The target is an IS200/IS605 family transposase from Bacillota; the sequence shown may be only one of its domains.

Target sequence: MDGYKKNSHAVYDIKYHVVWVTKYRYKVLYGQIAISTKELIRQGCEAKGTTILQGSVGKEHIYLLLSCPPSLAPSKILQYLKERSSRLLQDQFPELKKKYWGQHLWAKGYFCASVGRVDEETIRNYIAKQSSEEKNETFRIEE

Starting nanobody: QVQLVESGGGLVQPGRSLRLSCAASGYTVSLNIMAWYRQAPGKQRELVASIFNDGTLEYADSVKGRFTISRDNGKNTVYLQMNSLKPEDTAVYYCNVLPDNYWGQGTQVTVSS

Predicted starting complex, target first:
């Protein structure tokens, strides 16, 4: 047993890179849909005690760098975010509901890795492609 | 240097099979989301298949049951096995990696009657 268990208040958050995509990679996350998607994800992260350190809403994918309490599995946070946003976005935007036949908005799979276990070059290249104006926002919508 | 290099395209008769390969360098295929897309003349690029780093698979409805995505981590290569090919499968096929959203050069598949 390491000293962290004996000093339970000395634990700290864990950082994760996460990516998930729209089912079929349809480019549906634009305009008001993208704005609502961003806000729903922000609200969901706040409700679960997680912090978005960096993130973007692409037309067919979501990228987040999350800071999570060690007691909260990133898979549970992703499940919550995906299920909630799929339901609420399809309720708000009938064109999404039609395009997905009332089915899930998001593909089942996702990418998730703790900092230091991800392909660092892949992540750095993605971040480096952002415009300088977008670099001033922690959670942004891609053009 | 990072690259995705597609190969294995060609001209085939309907009902035949092809296997496409996407050799990656600078990316570890098991640590990224890998996908095959295709673009027919005059059409938008569309998803064909994805393999996620956890092994989860996704297919476009038009190819389910005929196409299989797989990877060989030892060769750092992603494959698309295309069976029962149809003229509507004619397209340039591209390999893609996320999160970087990088694209290969593409390989032409032509299914002619």

A computational model supplied every structure and binding change described here by scoring predicted interfaces; nothing was measured. Residues are numbered sequentially along each chain as shown, not by an antibody scheme.

## Candidate 1: Glu58 to leucine

The starting design served as the first reference. This mutation put leucine in place of Glu58 in CDR2, whose side chain hydrogen-bonded to the backbone of the target's Tyr24. Predicted affinity fell sharply, and the reference stayed as it was. The model could not place the variant with confidence, so no new contacts can be read. A likely reason is that leucine's side chain cannot form the hydrogen bond that glutamate made.

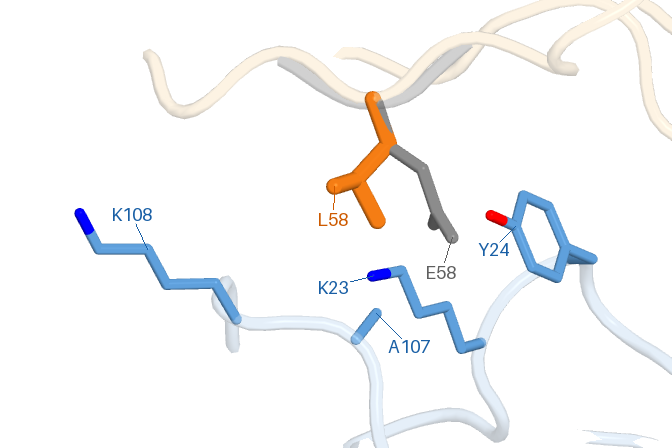
Leu58 (orange) laid over Glu58 (gray) in the reference's pose, with the target's Lys23, Tyr24, Ala107 and Lys108 in blue. In every panel, a dashed line is a polar contact in that particular model; the text goes by what most predictions agree on, which may be fewer bonds.

## Candidate 2: Asn53 to aspartate

The next mutation was aspartate in place of Asn53, also in CDR2. The asparagine only grazed the target's Tyr110, Phe111 and Cys112. The candidate ranked worse in the predictions and was not carried forward. Its pose was too uncertain to show what the aspartate touched. Perhaps a negative charge was poorly suited to a spot beside two aromatic residues.

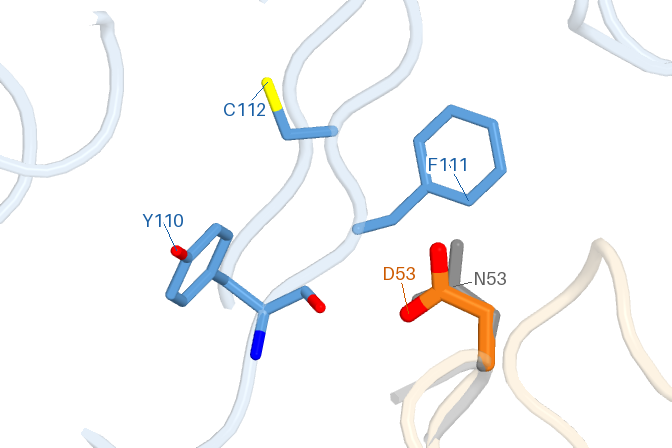
Asp53 in place of Asn53, laid onto the reference's pose, near the target's Tyr110, Phe111 and Cys112.

## Candidate 3: Asn101 to tyrosine

Here tyrosine stood in place of Asn101 in CDR3, a residue with no lasting contact to the target. The variant was expected to be a much weaker binder, so the reference was kept. No reliable pose emerged, and the contacts do not explain the size of the drop. Tyrosine is far bulkier than asparagine and may have disturbed the loop, but that is only a guess.

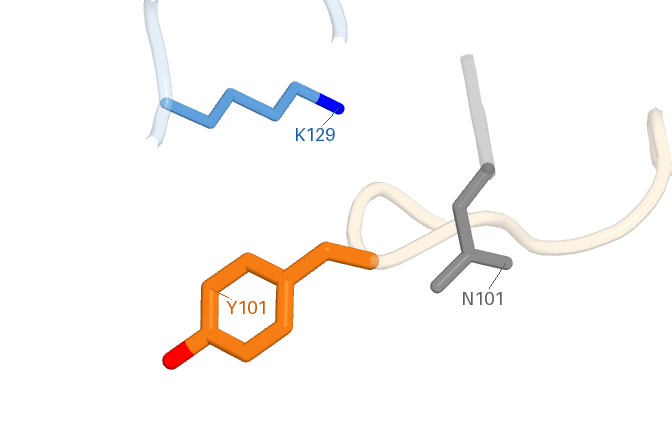
Tyr101 in place of Asn101, laid onto the reference's pose, with the target's Lys129.

## Candidate 4: Pro99 to threonine

Pro99, in CDR3, lay against the target's Val19, Phe111 and Ile123, a largely hydrophobic group. The mutation was threonine in place of Pro99. It ranked far lower in the predictions, and the proline stayed. With no dependable pose, the threonine's contacts are unknown. Its polar hydroxyl was probably a poor match for these hydrophobic neighbors.

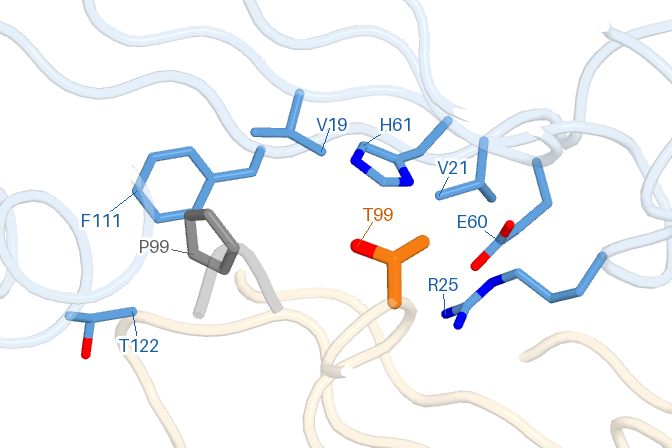
Thr99 in place of Pro99, laid onto the reference's pose, among target residues including Val19, His61, Phe111 and Thr122.

## Candidate 5: Ser50 to aspartate

Ser50, in CDR2, hydrogen-bonded to the target's Arg25. The mutation put aspartate in its place. Predicted affinity rose strongly, and this candidate became the new reference, carrying Asp50 forward. The aspartate formed a salt bridge with Arg25. Nearby, the binder's Glu58 exchanged its bond to the backbone of Tyr24 for one to the backbone of Lys108 and lay against Ala107, while the backbone of Pro99 hydrogen-bonded to Tyr126. The simplest explanation is charge: a negative side chain now faced a positive one.

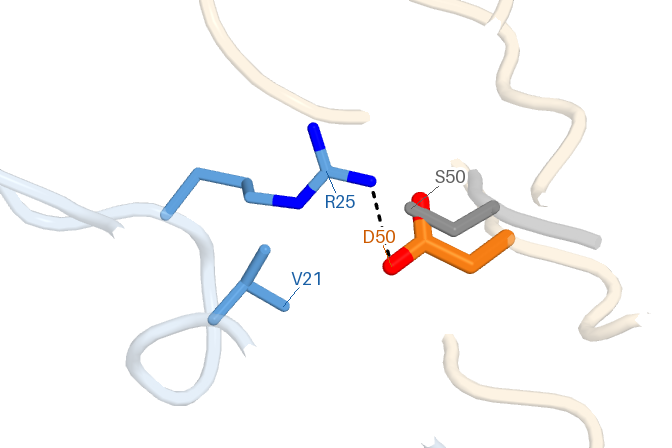
Asp50 in place of Ser50, with the target's Val21 and Arg25.

## Candidate 6: Ala35 to serine

On the Asp50 background, serine replaced Ala35 in CDR1, which made only slight contact with the target's Arg25. The candidate ranked worse in the predictions, and the reference did not change. The serine did gain a hydrogen bond to Arg25, but the binder's Pro99 no longer rested against Val19. That lost hydrophobic contact may have cost more than the new polar one returned.

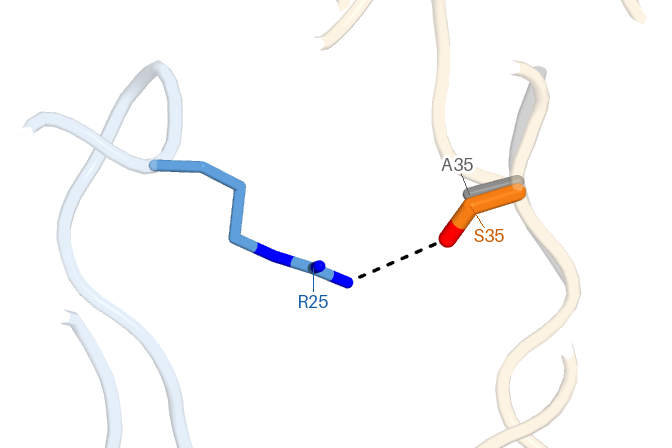
Ser35 in place of Ala35, with the target's Arg25.

## Candidate 7: Leu98 to asparagine

Leu98, in CDR3, sat close to the target's Val21, Arg25 and Tyr63 but touched them only lightly. Asparagine was put in its place. The result was a much weaker expected binder, and the leucine was retained. The model gave no trustworthy pose for the variant. Asparagine is polar, which probably suited the surroundings of Val21 and Tyr63 less well than leucine did.

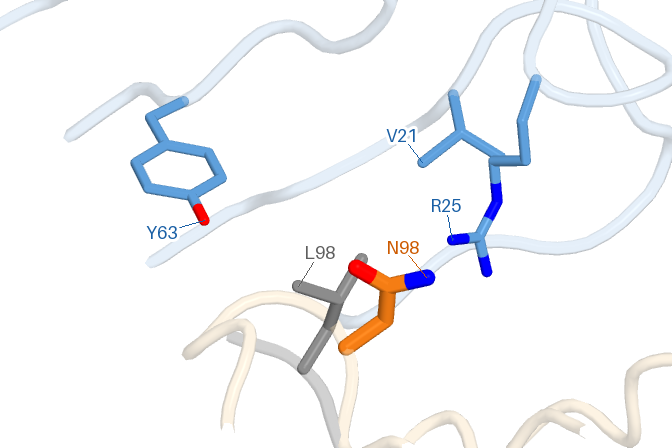
Asn98 in place of Leu98, laid onto the reference's pose, near the target's Val21, Arg25 and Tyr63.

## Candidate 8: Pro99 to phenylalanine

In the Asp50 reference, Pro99 lay against the target's His17, Val19 and Phe111, and its backbone hydrogen-bonded to Tyr63 and Tyr126. The mutation was phenylalanine in its place. Predicted affinity fell, though less than with threonine, and proline stayed in the reference. The phenylalanine reached Val19, His61, Ile123 and Tyr126, and the binder's Leu31, Asn32 and Glu58 gained contacts with Asp119, Thr122 and Lys108. Against that, both backbone hydrogen bonds disappeared, as did the packing of the binder's Tyr37 against Arg25. The larger ring seems to have shifted the interface at a net cost.

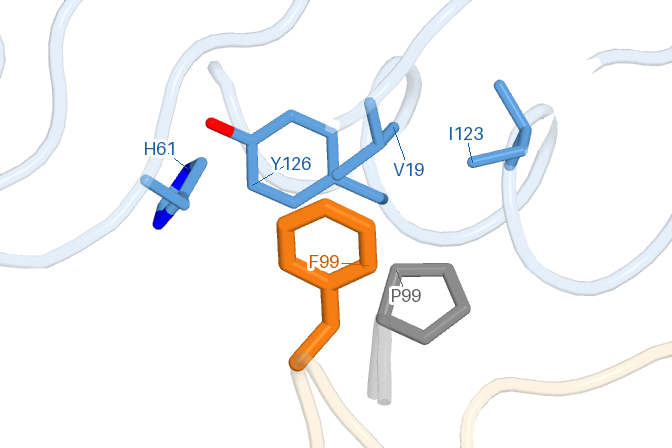
Phe99 in the variant's pose with the earlier Pro99 laid over it, and the target's Val19, His61, Ile123 and Tyr126.

## Candidate 9: Leu98 to glutamine

Position 98 came up again, this time with glutamine in place of the leucine that brushed the target's Val21, Arg25 and Tyr63. The candidate ranked far worse in the predictions, leaving the reference unchanged. Its placement was again unreliable. Glutamine is longer than asparagine but equally uncharged and polar, so polarity remains the likely problem.

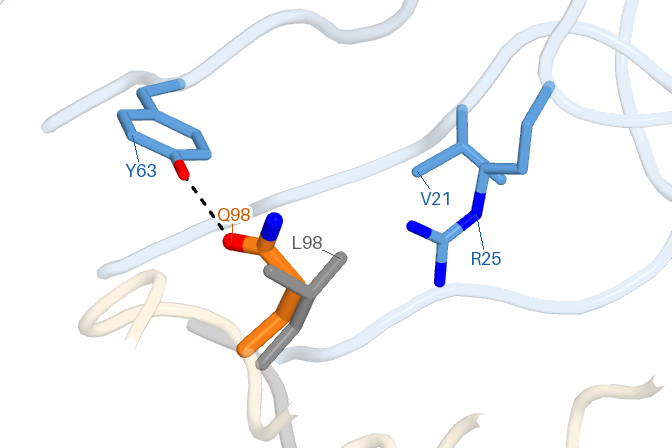
Gln98 in place of Leu98, with the target's Val21, Arg25 and Tyr63.

## Candidate 10: Asn32 to aspartate

Aspartate replaced Asn32 in CDR1, a residue in slight contact with the target's Phe111. The candidate ranked lower in the predictions and was set aside. The aspartate touched Phe111 just as lightly as before, but the binder's Asp61 lost its hydrogen bond to, and packing against, Tyr24. How a change at position 32 would cause that is not clear from the contacts.

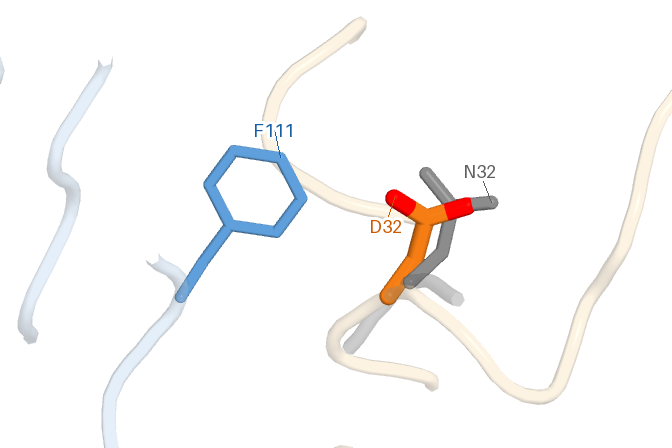
Asp32 in place of Asn32, with the target's Phe111.

## Candidate 11: Pro99 to alanine

Alanine now took the place of Pro99, which still met His17, Val19 and Phe111 and hydrogen-bonded through its backbone to Tyr63 and Tyr126. Predicted affinity dropped steeply, and the proline was kept. No pose could be trusted. Alanine is nonpolar but smaller, so it probably filled less of the space beside these target residues.

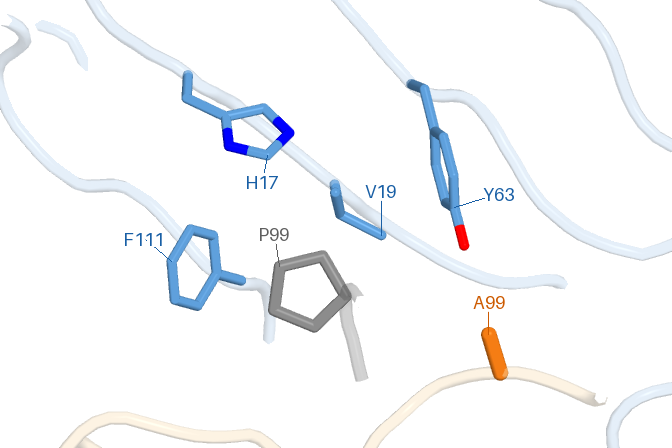
Ala99 in place of Pro99, laid onto the reference's pose, with the target's His17, Val19, Tyr63 and Phe111.

## Candidate 12: Leu98 to lysine

Lysine was the next replacement for Leu98, beside the target's Val21, Arg25 and Tyr63. It was expected to be a far weaker binder, and the reference held. The variant's position could not be settled. Besides being polar, lysine brings a positive charge close to the target's positively charged Arg25, a likely source of repulsion.

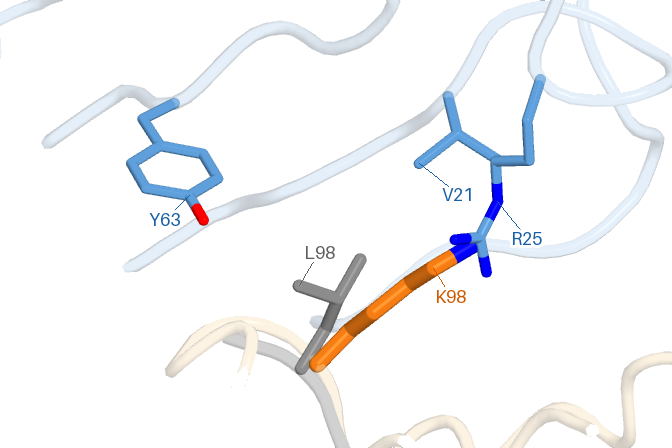
Lys98 in place of Leu98, laid onto the reference's pose, near the target's Val21, Arg25 and Tyr63.

## Candidate 13: Asp100 to lysine

Asp100, in CDR3, hydrogen-bonded through its backbone to the target's Tyr126. The mutation put lysine in its place. Predicted affinity was essentially unchanged, and the reference was retained. Lysine made only glancing contact with Tyr126. The binder's Glu58 lost its bond to the backbone of Lys108, and Asp61 lost its contacts with Tyr24. Those losses would suggest a weaker binder, so the contacts do not account for the even result.

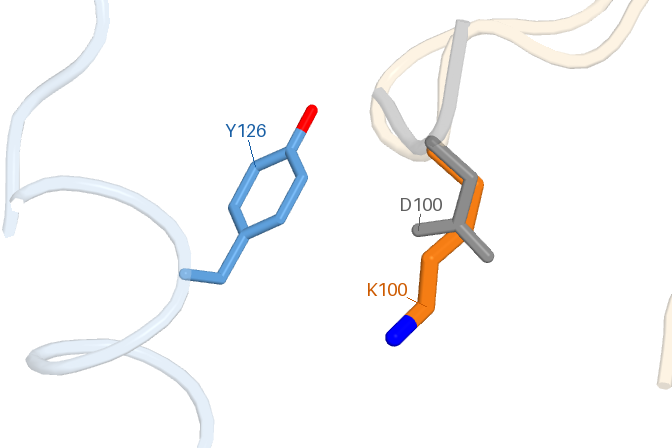
Lys100 in place of Asp100, with the target's Tyr126.

## Candidate 14: Ile33 to aspartate

Ile33, in CDR1, lay against the target's Phe111. Aspartate was introduced in its place. The candidate ranked far worse in the predictions, so the isoleucine remained. The variant had no well-defined pose. Replacing a hydrophobic side chain with a charged one beside an aromatic ring is a plausible cause.

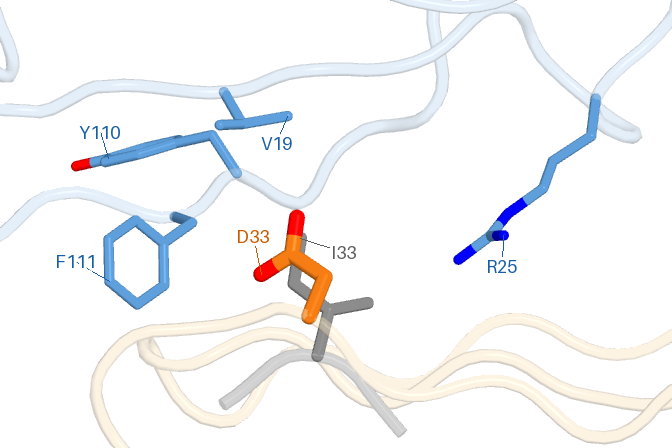
Asp33 in place of Ile33, with the target's Val19, Arg25, Tyr110 and Phe111.

## Candidate 15: Asp100 to proline

The second mutation at position 100 was proline, replacing the aspartate whose backbone bonded to Tyr126. This one ranked better in the predictions and became the new reference, now with Asp50 and Pro100. The proline rested against Tyr126, and its backbone hydrogen-bonded to Gln130. The binder's Ile33 gained contact with Tyr110, while Glu58 moved from Ala107 and Lys108 to Lys23 and the backbone of Tyr24; Thr56 lost its contact with Gly109. A nonpolar side chain against an aromatic one probably helped.

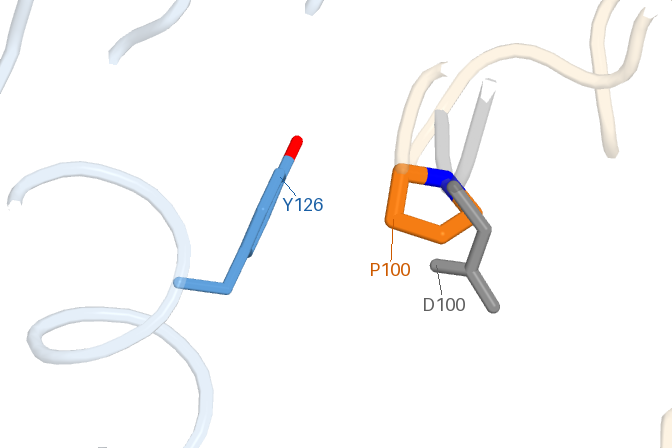
Pro100 in place of Asp100, with the target's Tyr126.

## Candidate 16: Asn53 to proline

Proline then replaced Asn53, which had no steady contact with the target in this reference. Predicted affinity rose again, and Pro53 joined Asp50 and Pro100 in the reference. The proline made only light contact with the target's Tyr110 and Phe111. Its nonpolar ring may suit those aromatic neighbors, though such slight contact explains the gain only in part.

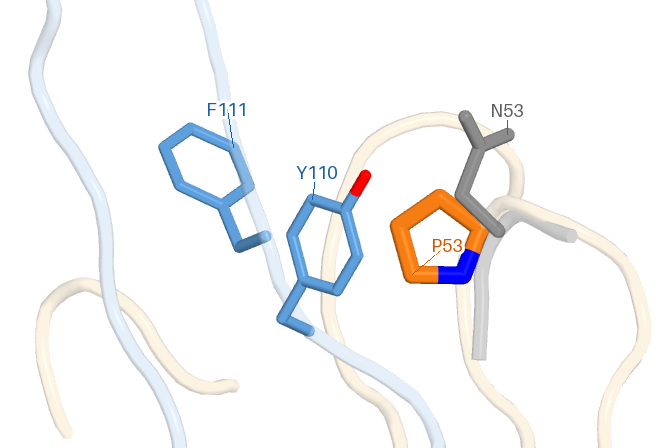
Pro53 in place of Asn53, with the target's Tyr110 and Phe111.

## Candidate 17: Asp50 to glutamate

The last mutation put glutamate in place of Asp50, which held the salt bridge with the target's Arg25. The two ranked about level in the predictions, and aspartate stayed in the reference. Glutamate kept the salt bridge, but the binder's Glu58 lost its contact with Lys23 and Pro100 its backbone bond to Gln130. The preserved charge pairing probably explains most of the similarity.

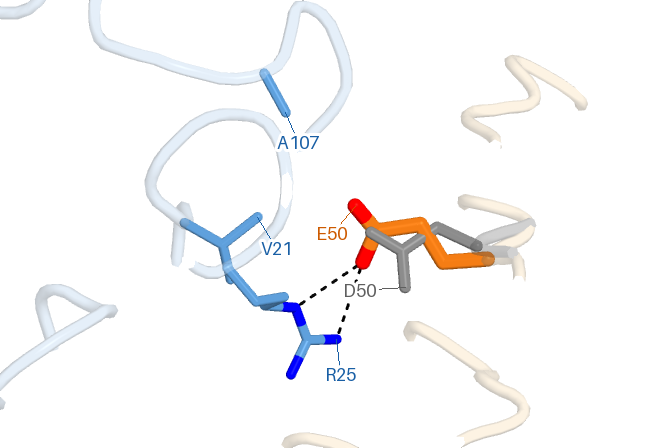
Glu50 in place of Asp50, with the target's Val21, Arg25 and Ala107.

## The best design

The best design carried three mutations, Asp50, Pro53 and Pro100, and was predicted to bind far more strongly than the starting nanobody.

Final sequence: QVQLVESGGGLVQPGRSLRLSCAASGYTVSLNIMAWYRQAPGKQRELVADIFPDGTLEYADSVKGRFTISRDNGKNTVYLQMNSLKPEDTAVYYCNVLPPNYWGQGTQVTVSS

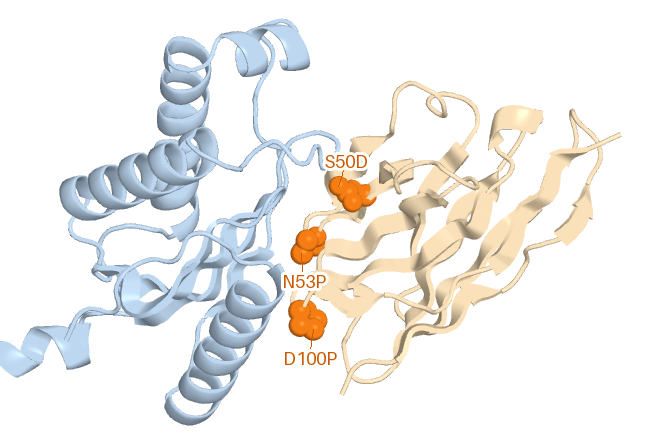
The whole final complex, with the target in pale blue, the binder in pale orange and the side chains that differ from the start as orange spheres.

## What this target wants from a binder

The predictions favor an acid at binder position 50, facing the target's Arg25. Aspartate was far better than serine, and glutamate was about as good as aspartate.

CDR3 needs nonpolar side chains with particular shapes. Leucine at 98, near Val19 and Tyr63 in the final model, outranked asparagine, glutamine and lysine. Proline at 99 outranked threonine, alanine and phenylalanine, so neither a small nonpolar residue nor a large aromatic one was an adequate substitute. At 100, beside Tyr126, proline was favored over aspartate and lysine, which ranked alike.

Near Tyr110 and Phe111, the predictions favor isoleucine at 33 over aspartate. At 53 they favor proline over asparagine, and asparagine over aspartate, although the aspartate was tried on an earlier background. Glutamate at 58 should stay: it hydrogen-bonds to the target's backbone, and leucine there was heavily penalized.

Changes to avoid are polar or charged residues at 98, an acid at 32, 33 or 53, serine at 35 and tyrosine at 101, although the reasons at 32 and 101 remain unclear. Tyr37, Leu47 and Phe52 also line the modelled interface, but they were never varied, so their importance is inferred from contacts alone.